# Shaping a minibinder against a Bacteroidota flavodoxin domain

The target is a flavodoxin domain-containing protein from Bacteroidota. Its site comprises a helix running from V87 to M95, a loop that includes L103 to T107, and a strand from D108 to F111.

Target sequence: MNGLVLYKSRYGATRQYADWIATDLRLPVIDPERIDERLLAASDFLLIGTSVYNGDLLLKTWLRGNTHQLEQKKLFFFIVCAPSPDVSKHGQIIMDNIPGALLRPSTDVFFLPGRWIFSDLSPSDGRALMEKALAEDDPAKKAVLSQDSDAVKKVNIAGVLEAVRSFVP

The starting binder has 73 residues: MILLKDDKVLVTFEDNSEEELFPEEDGLPVDGNSWLYRVHSGDRAFYLFISDDDAYFFSSGKKPRRVKVRILD

In silico complex, binder last:
């Protein structure tokens, strides 16, 4: 079986996870925006990595544009989210971003904790995070939103590796 | 909680209203311990997201609603 790791990353967390996963699974890493259509067609399964910002996946448009090629493949999504993940939002993120044709029992989705380093954020991303912090009433949660946080760890990919290895014996 | 195709499922909303739902297929795993289900009630289609502590009901064009879920015999 032929597999590929595809990812889109804005600040590096998703790339770091993709590199760890691809190394451990011995899979090629390909830029989804530069992928040869023949290489995509020849793949049997895909790991698709993307970060989420303000409820939107970086790869939302790419998924919509490629749904036809993806709907016959085994898919593993790894979504890099906030350093302190909010599970109550995970269902909505999936529903708003991943086309319904790809949401099958054979599809696996994982949420991986990411990082926020304020000096690295774009002005618009920094403003969105600051607005979230200002709207937060809980002082402890507000403090977490107001400081750098890095929850990216290799151990976090264990579930992804287990799922792929169970699929490809 | 894991739902199976052909289970009859009762969801109870925060206003105590109820809906009987039927999974169309087995659930999509999320993080290995949460599940996203395509469900229906007659001709209407919905989604149900079940995690360890919470469940959420999704209908087209509406915000998710927190629910309690029970499998009926």
């Amino acid at each position: 079986m032929n597999g590929l790791v595809l990812y889109k990353s804005r600040y590096g967390a998703t790339r770091q996870y993709a590199d760890w996963i691809a190394t451990d699974l011995r899979l090629p890493v390909i830029d989804p925006e530069r992928i040869d259509e023949r290489l995509l067609a020849a793949s049997d399964f895909l790991l698709i990595g993307t970060s989420v910002y303000n409820g939107d996946l970086l790869l939302k448009t790419w998924l919509r544009g490629n749904t036809h090629q993806l709907e016959q493949k085994k898919l593993f999504f790894f979504i890099v989210c906030a350093p302190s993940p909010d599970v109550s939002k995970h269902g909505q993120i999936i529903m708003d971003n991943i086309p319904g044709a790809l949401l099958r029992p054979s599809t696996d989705v994982f949420f991986l904790p990411g990082r926020w380093i304020f000096s690295d954020l774009s002005p618009s991303d920094g403003r969105a995070l600051m607005e979230k912090a200002l709207a937060e009433d809980d002082p402890a949660k507000k403090a977490v939103l107001s400081q750098d946080s890095d929850a990216v760890k290799k151990v976090n990919i264990a579930g992804v590796l287990e799922a792929v290895r169970s699929f490809v014996p | 909680m894991i739902l199976l195709k052909d289970d009859k499922v009762l969801v109870t909303f925060e206003d105590n209203s109820e809906e009987e739902l039927f999974p169309e297929e087995d659930g999509l795993p999320v993080d290995g311990n949460s599940w996203l289900y395509r469900v229906h009630s007659g001709d209407r289609a919905f989604y149900l997201f079940i995690s360890d502590d919470d469940a959420y009901f999704f209908s087209s064009g509406k915000k998710p609603r927190r629910v309690k879920v029970r499998i009926l015999d």

Binder strand 3 pairs with the target strand at V109, while side chains from strands 4 to 6 lie against the helix. All structures and effects on binding described here are computed, not measured. Each step mutates the baseline, the best design up to that point.

## The paired strand and the helix face

The first step is P29K, on binder strand 3, where the proline rests against target D108 and makes a backbone hydrogen bond with V109. The modelled interface improves greatly, and this becomes the baseline. K29 keeps the V109 bond but has no steady contact with D108, so a salt bridge is an unlikely explanation. More probably, removing proline lets the strand settle, and binder L36, F49 and Y56 do gain contacts along the helix.

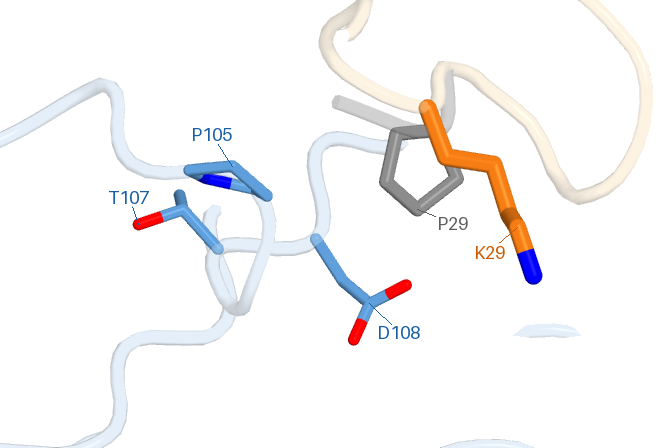
P29K near target P105, T107 and D108, with the old side chain gray, the new one orange and target residues blue. These views use one predicted model apiece and draw its polar contacts as dashes; the discussion ignores those that don't recur across predictions.

L28Q/L36N/F58M alters binder L28, which touches target L103 and T107, along with L36 (against G91, I94 and M95) and F58 (against G91, Q92 and M95). Predicted affinity decreases sharply. No reliable pose emerges; the loss of hydrophobic surface is a plausible cause, but no single mutation can be blamed.

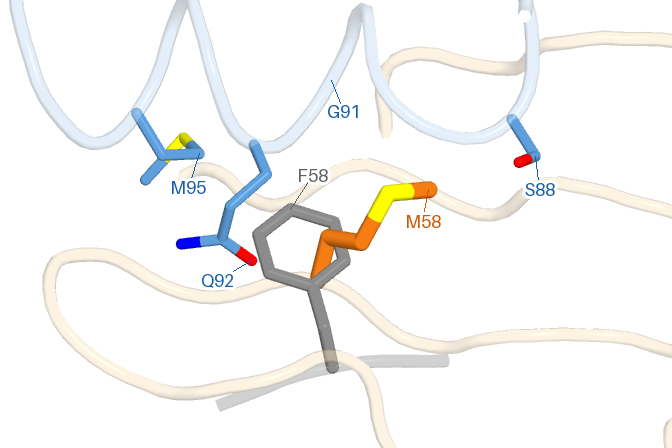
F58M with target S88, G91, Q92 and M95.

Y56F removes the hydroxyl from a strand 6 tyrosine lying against target V87 and S88. It is predicted to be harmless, though no gain, so the baseline keeps tyrosine. Phenylalanine touches the same residues, which suggests the hydroxyl contributes little.

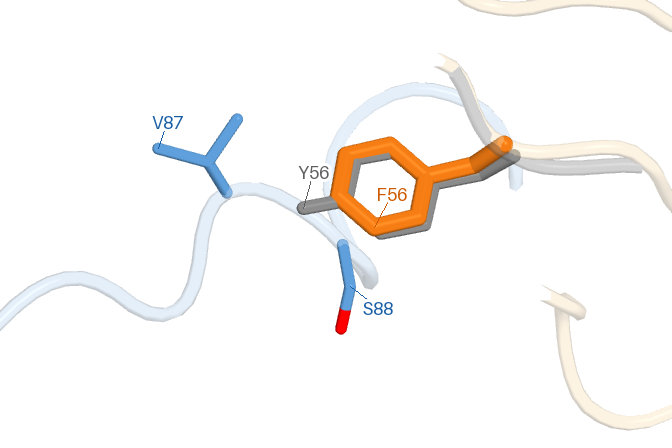
Y56F beside target V87 and S88.

L28Q/G61A pairs the leucine at target L103 and T107 with a loop glycine that grazes Q92 and D96. The design ranks far lower. Q28 still meets L103 and hydrogen-bonds to the T107 backbone, while A61 has no steady contact. Either a polar group suits this greasy spot poorly or the loop needs glycine's flexibility.

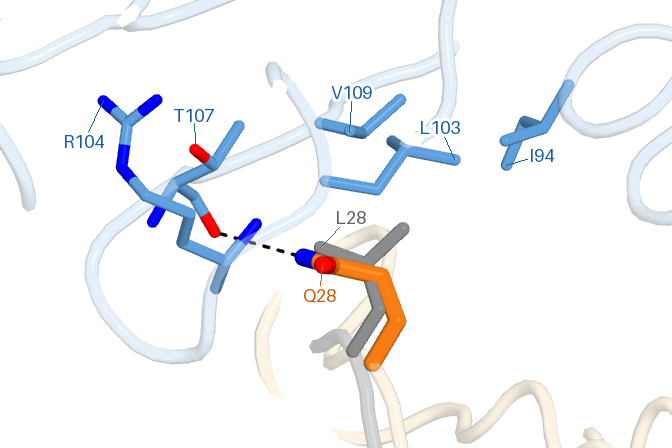
L28Q among target I94, L103, R104, T107 and V109.

On strand 4, L36M replaces the leucine sitting on target G91, I94 and M95. This variant is predicted to bind more weakly. Methionine reaches the same residues, but binder L28 loses T107 and Y56 loses V87, so the longer, more flexible chain may seat the sheet differently.

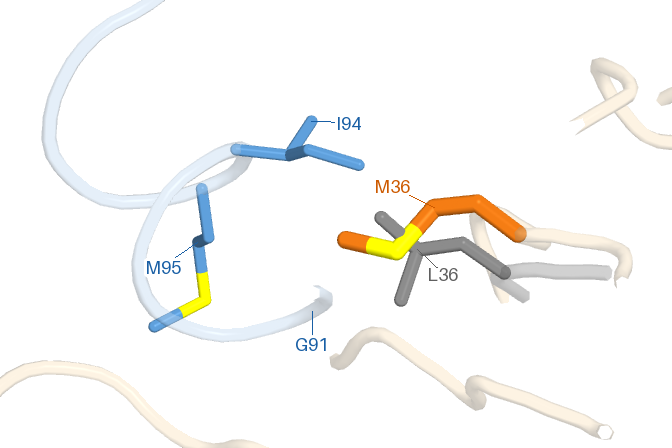
L36M against target G91, I94 and M95.

L28M/D31L/Y56S spans the site: binder L28 touches target L103 and T107, D31 bonds to the backbone of V109 and F111, and Y56 covers V87 and S88. The modelled interface deteriorates badly. M28 adds R104 and V109, but L31 gives up the F111 bond and S56 no longer holds the helix. Those losses probably outweigh the extra packing.

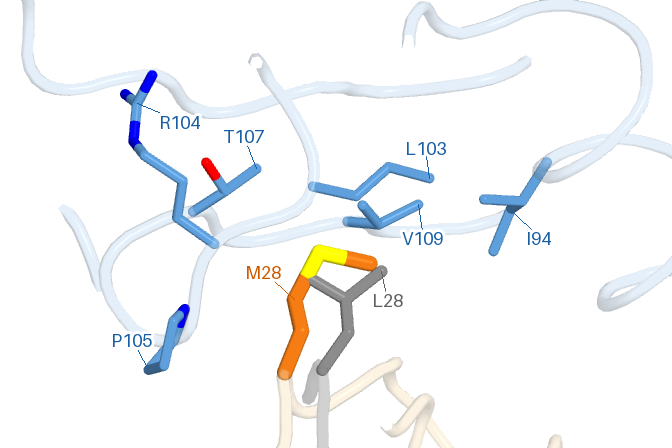
L28M with target I94, L103, R104, P105, T107 and V109.

L36D/Y56R/F58H changes the binder side chains that together cover target V87, S88, G91, Q92, I94 and M95. The result is predicted to bind much more weakly. D36 retains only M95, R56 only S88 and H58 only Q92. Charged and polar groups seem to be poor covers for this stretch of helix.

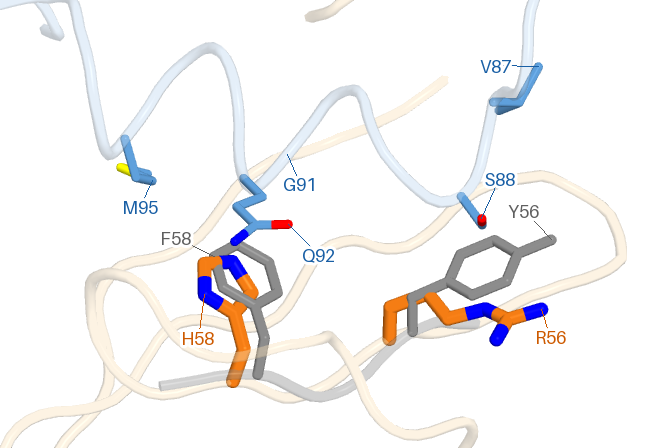
F58H and Y56R over target V87, S88, G91, Q92 and M95.

## The flanking loops and the middle of the helix

In L28Y/G32A, the leucine against target L103 and T107 becomes aromatic, and a loop glycine that brushes F110 gains a methyl group. The pair is predicted to be very harmful. The model finds no dependable pose, so crowding by either residue is only a guess.

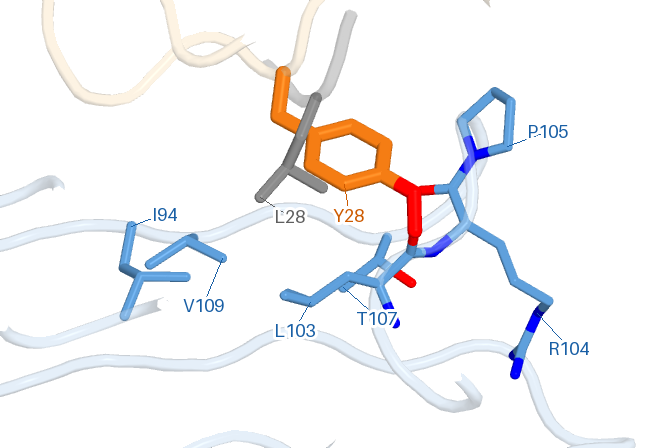
L28Y near target I94, L103, R104, P105, T107 and V109.

P64F replaces a binder loop proline that touches target Q92. Predicted affinity drops steeply. The phenyl ring lies against S88 and K89 instead, and binder Y56 loses V87. The proline may hold the loop in a useful shape, or the larger ring may displace its neighbors.

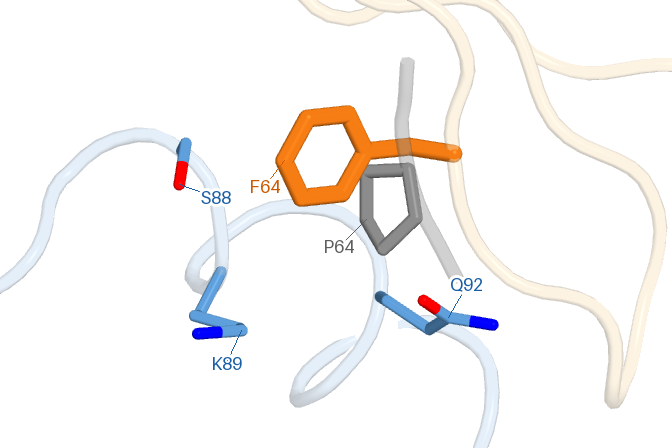
P64F with target S88, K89 and Q92.

E25L/F58Y combines a loop glutamate that has no steady contact with the phenylalanine on target G91, Q92 and M95. The design ranks higher, and both mutations enter the baseline. Y58 preserves that packing and adds hydrogen bonds to the backbone of S88 and G91, whereas L25 only skims L103 and P105. Tyrosine is the likelier contributor, though this step cannot separate them.

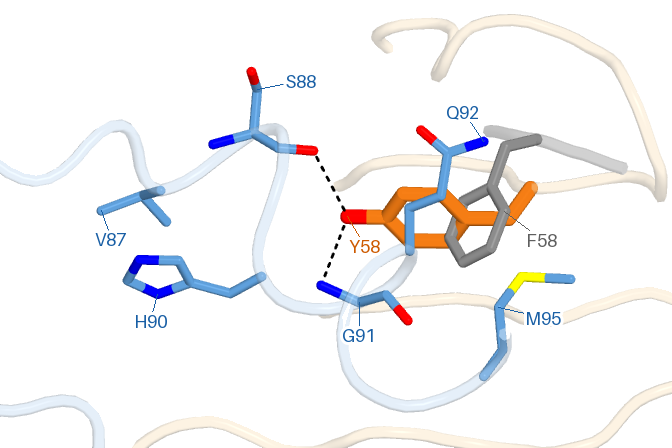
F58Y over target V87, S88, H90, G91, Q92 and M95.

D31N/Y47R changes the aspartate bonded to target V109 and F111 and the strand 5 tyrosine lying on M95 and L103. The modelled interface deteriorates. N31 keeps the bonds, but R47 loses L103, and binder K62 and P64 let go of Q92. I suspect the missing ring, although losing the aspartate's charge could also matter.

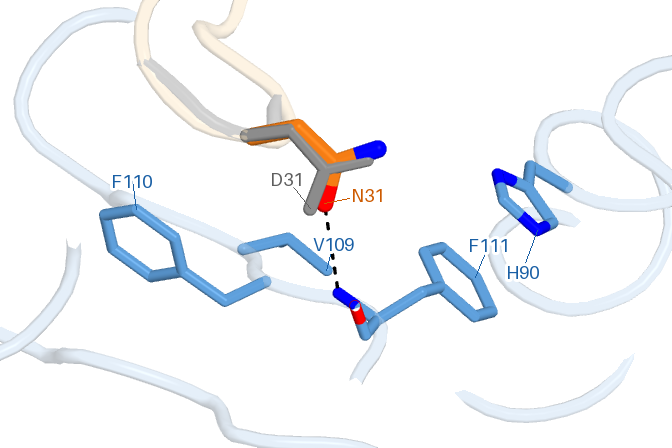
D31N beside target H90, V109, F110 and F111.

G27L/R38K/Y47I takes in that same tyrosine, a glycine barely reaching target P105, and an arginine with no steady contact. The design ranks much lower. L27 and K38 contribute little or no contact, while I47 touches M95 but not L103, and the K62 and P64 contacts with Q92 again disappear. This fits a need for a broad ring at 47, without proving it.

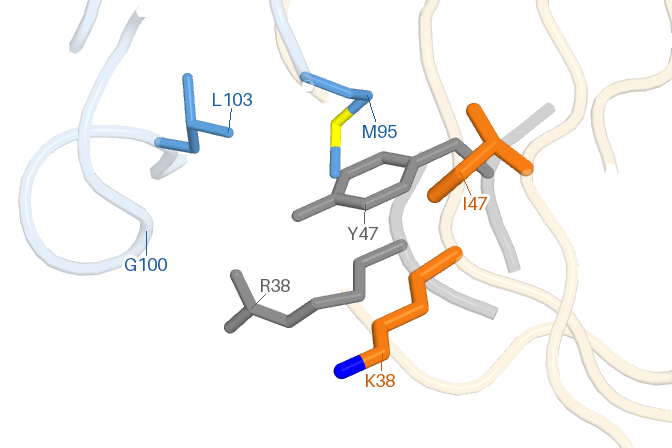
Y47I and R38K near target M95, G100 and L103.

## The binder's sheet and its edges

D6G/F49L/S59A involves an aspartate with no steady target contact, a strand 5 phenylalanine on target V87, and a loop serine just touching M95. Predicted affinity increases, and all three are carried forward. L49 lightly meets V87, H90 and G91, A59 still grazes M95, and G6 makes no steady contact. Binder L28 gains R104 and P105, hinting at a small repositioning, but the contacts do not show which mutation helps.

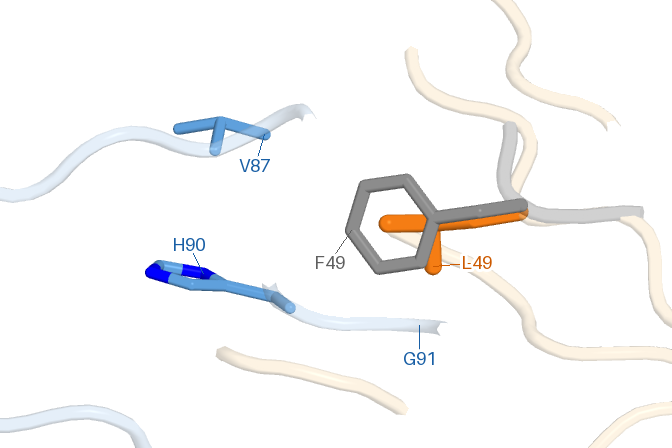
F49L with target V87, H90 and G91.

L28Y/K62L replaces the leucine now nestled against target L103, R104 and P105, and the loop lysine whose backbone bonds to Q92. Binding is predicted to be far weaker. As with the earlier tyrosine at 28, no credible pose results. That raises suspicion of the bulky ring, though each attempt carries a second mutation.

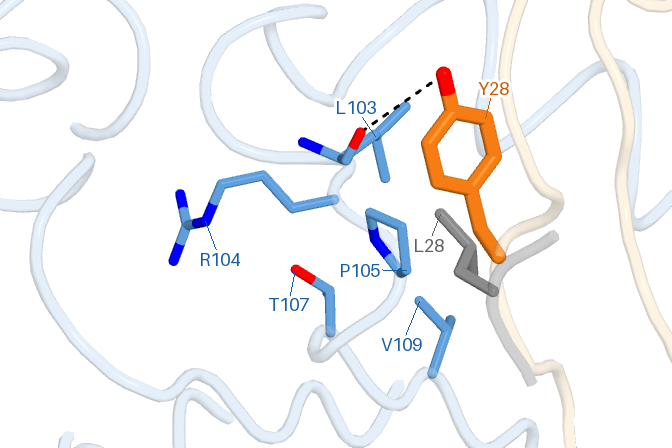
L28Y among target L103, R104, P105, T107 and V109.

D26E/Y58L lengthens the aspartate touching target P105 and swaps out the tyrosine that packs on the helix and bonds to its backbone. The modelled interface deteriorates markedly. E26 still touches P105. L58 keeps G91 and M95 but loses Q92 and the hydrogen bonds, making it the more probable cause.

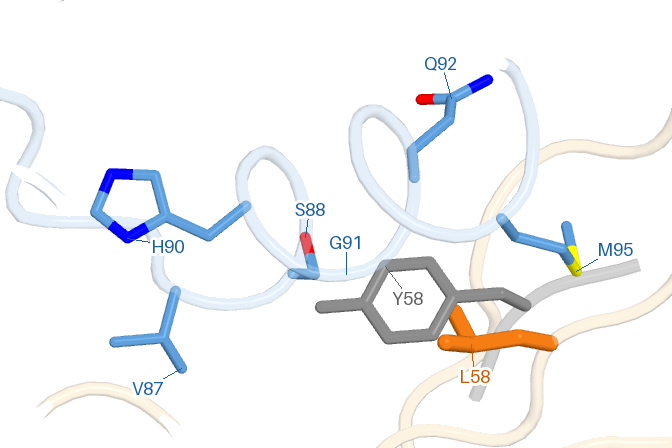
Y58L over target V87, S88, H90, G91, Q92 and M95.

V30F/G32I/L49N alters the strand 3 valine against target F111, the glycine near F110, and the leucine skimming V87, H90 and G91. Together they are predicted to be strongly harmful. F30 meets H90, G91 and I94 instead of F111, I32 has no steady contact, and N49 just reaches G91. Binder K29 loses its backbone bond to V109, so added bulk may be prying the paired strands apart.

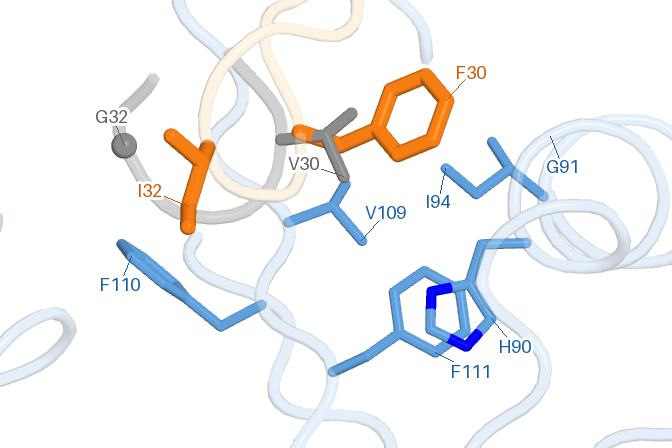
V30F and G32I with target H90, G91, I94, V109, F110 and F111.

Y58Q changes only the tyrosine that bonds to target S88 and G91 and packs against G91, Q92 and M95. Predicted affinity decreases greatly. Glutamine merely brushes S88 and Q92, so hydrogen-bonding ability alone is evidently not enough. A flat ring probably matters because G91, lacking a side chain, leaves an open patch of helix to lie on.

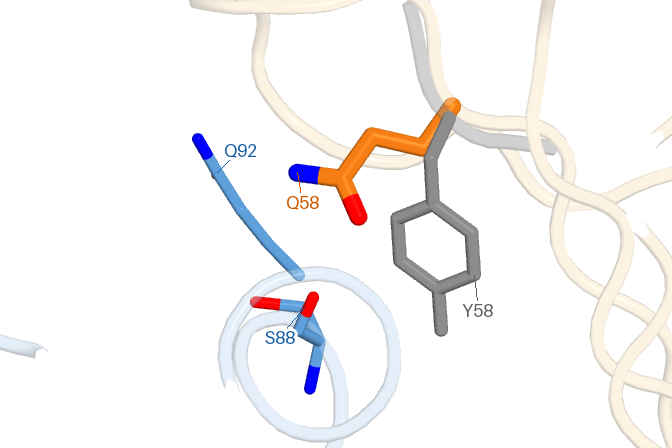
Y58Q near target S88 and Q92, with the old binder laid onto the new pose.

## What this target wants

The best design carries D6G/E25L/P29K/F49L/F58Y/S59A. It ranks far higher than the start, and its interface is modelled with confidence.

Final sequence: MILLKGDKVLVTFEDNSEEELFPELDGLKVDGNSWLYRVHSGDRAFYLLISDDDAYFYASGKKPRRVKVRILD

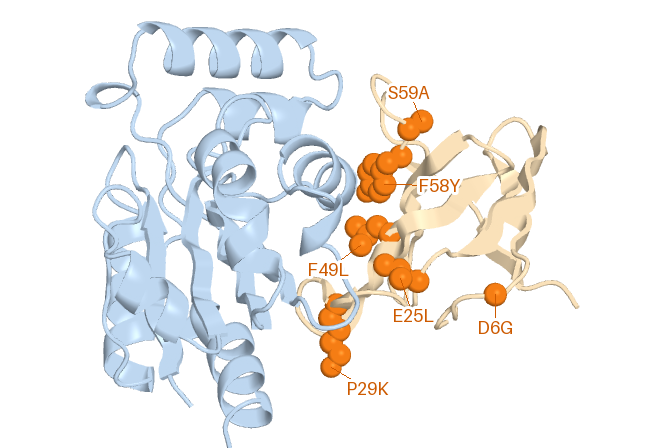
The final complex, with the target pale blue, the binder pale orange and side chains that differ from the start as orange spheres.

The predictions favor a binder that pairs with the target strand and covers the neighboring helix with hydrophobic side chains. Along the strand, binder positions 29 and 31 make backbone bonds to V109, and D31 also bonds to F111. Lysine is much preferred to proline at 29, and a compact valine at 30 fits against F111.

On the helix, the predictions favor an aromatic ring at 58, with tyrosine able to bond to the S88 and G91 backbone. Tyrosine or phenylalanine serves at 56, leucine beats methionine at 36, and proline beats phenylalanine at 64. Toward target L103, they favor leucine at 28 and tyrosine at 47, although those positions were only changed in combination with others.

The changes to avoid, on these predictions, are loss of the ring at 58, polar replacements across the helix-facing surface, and probably extra bulk at 28, 30 and 32.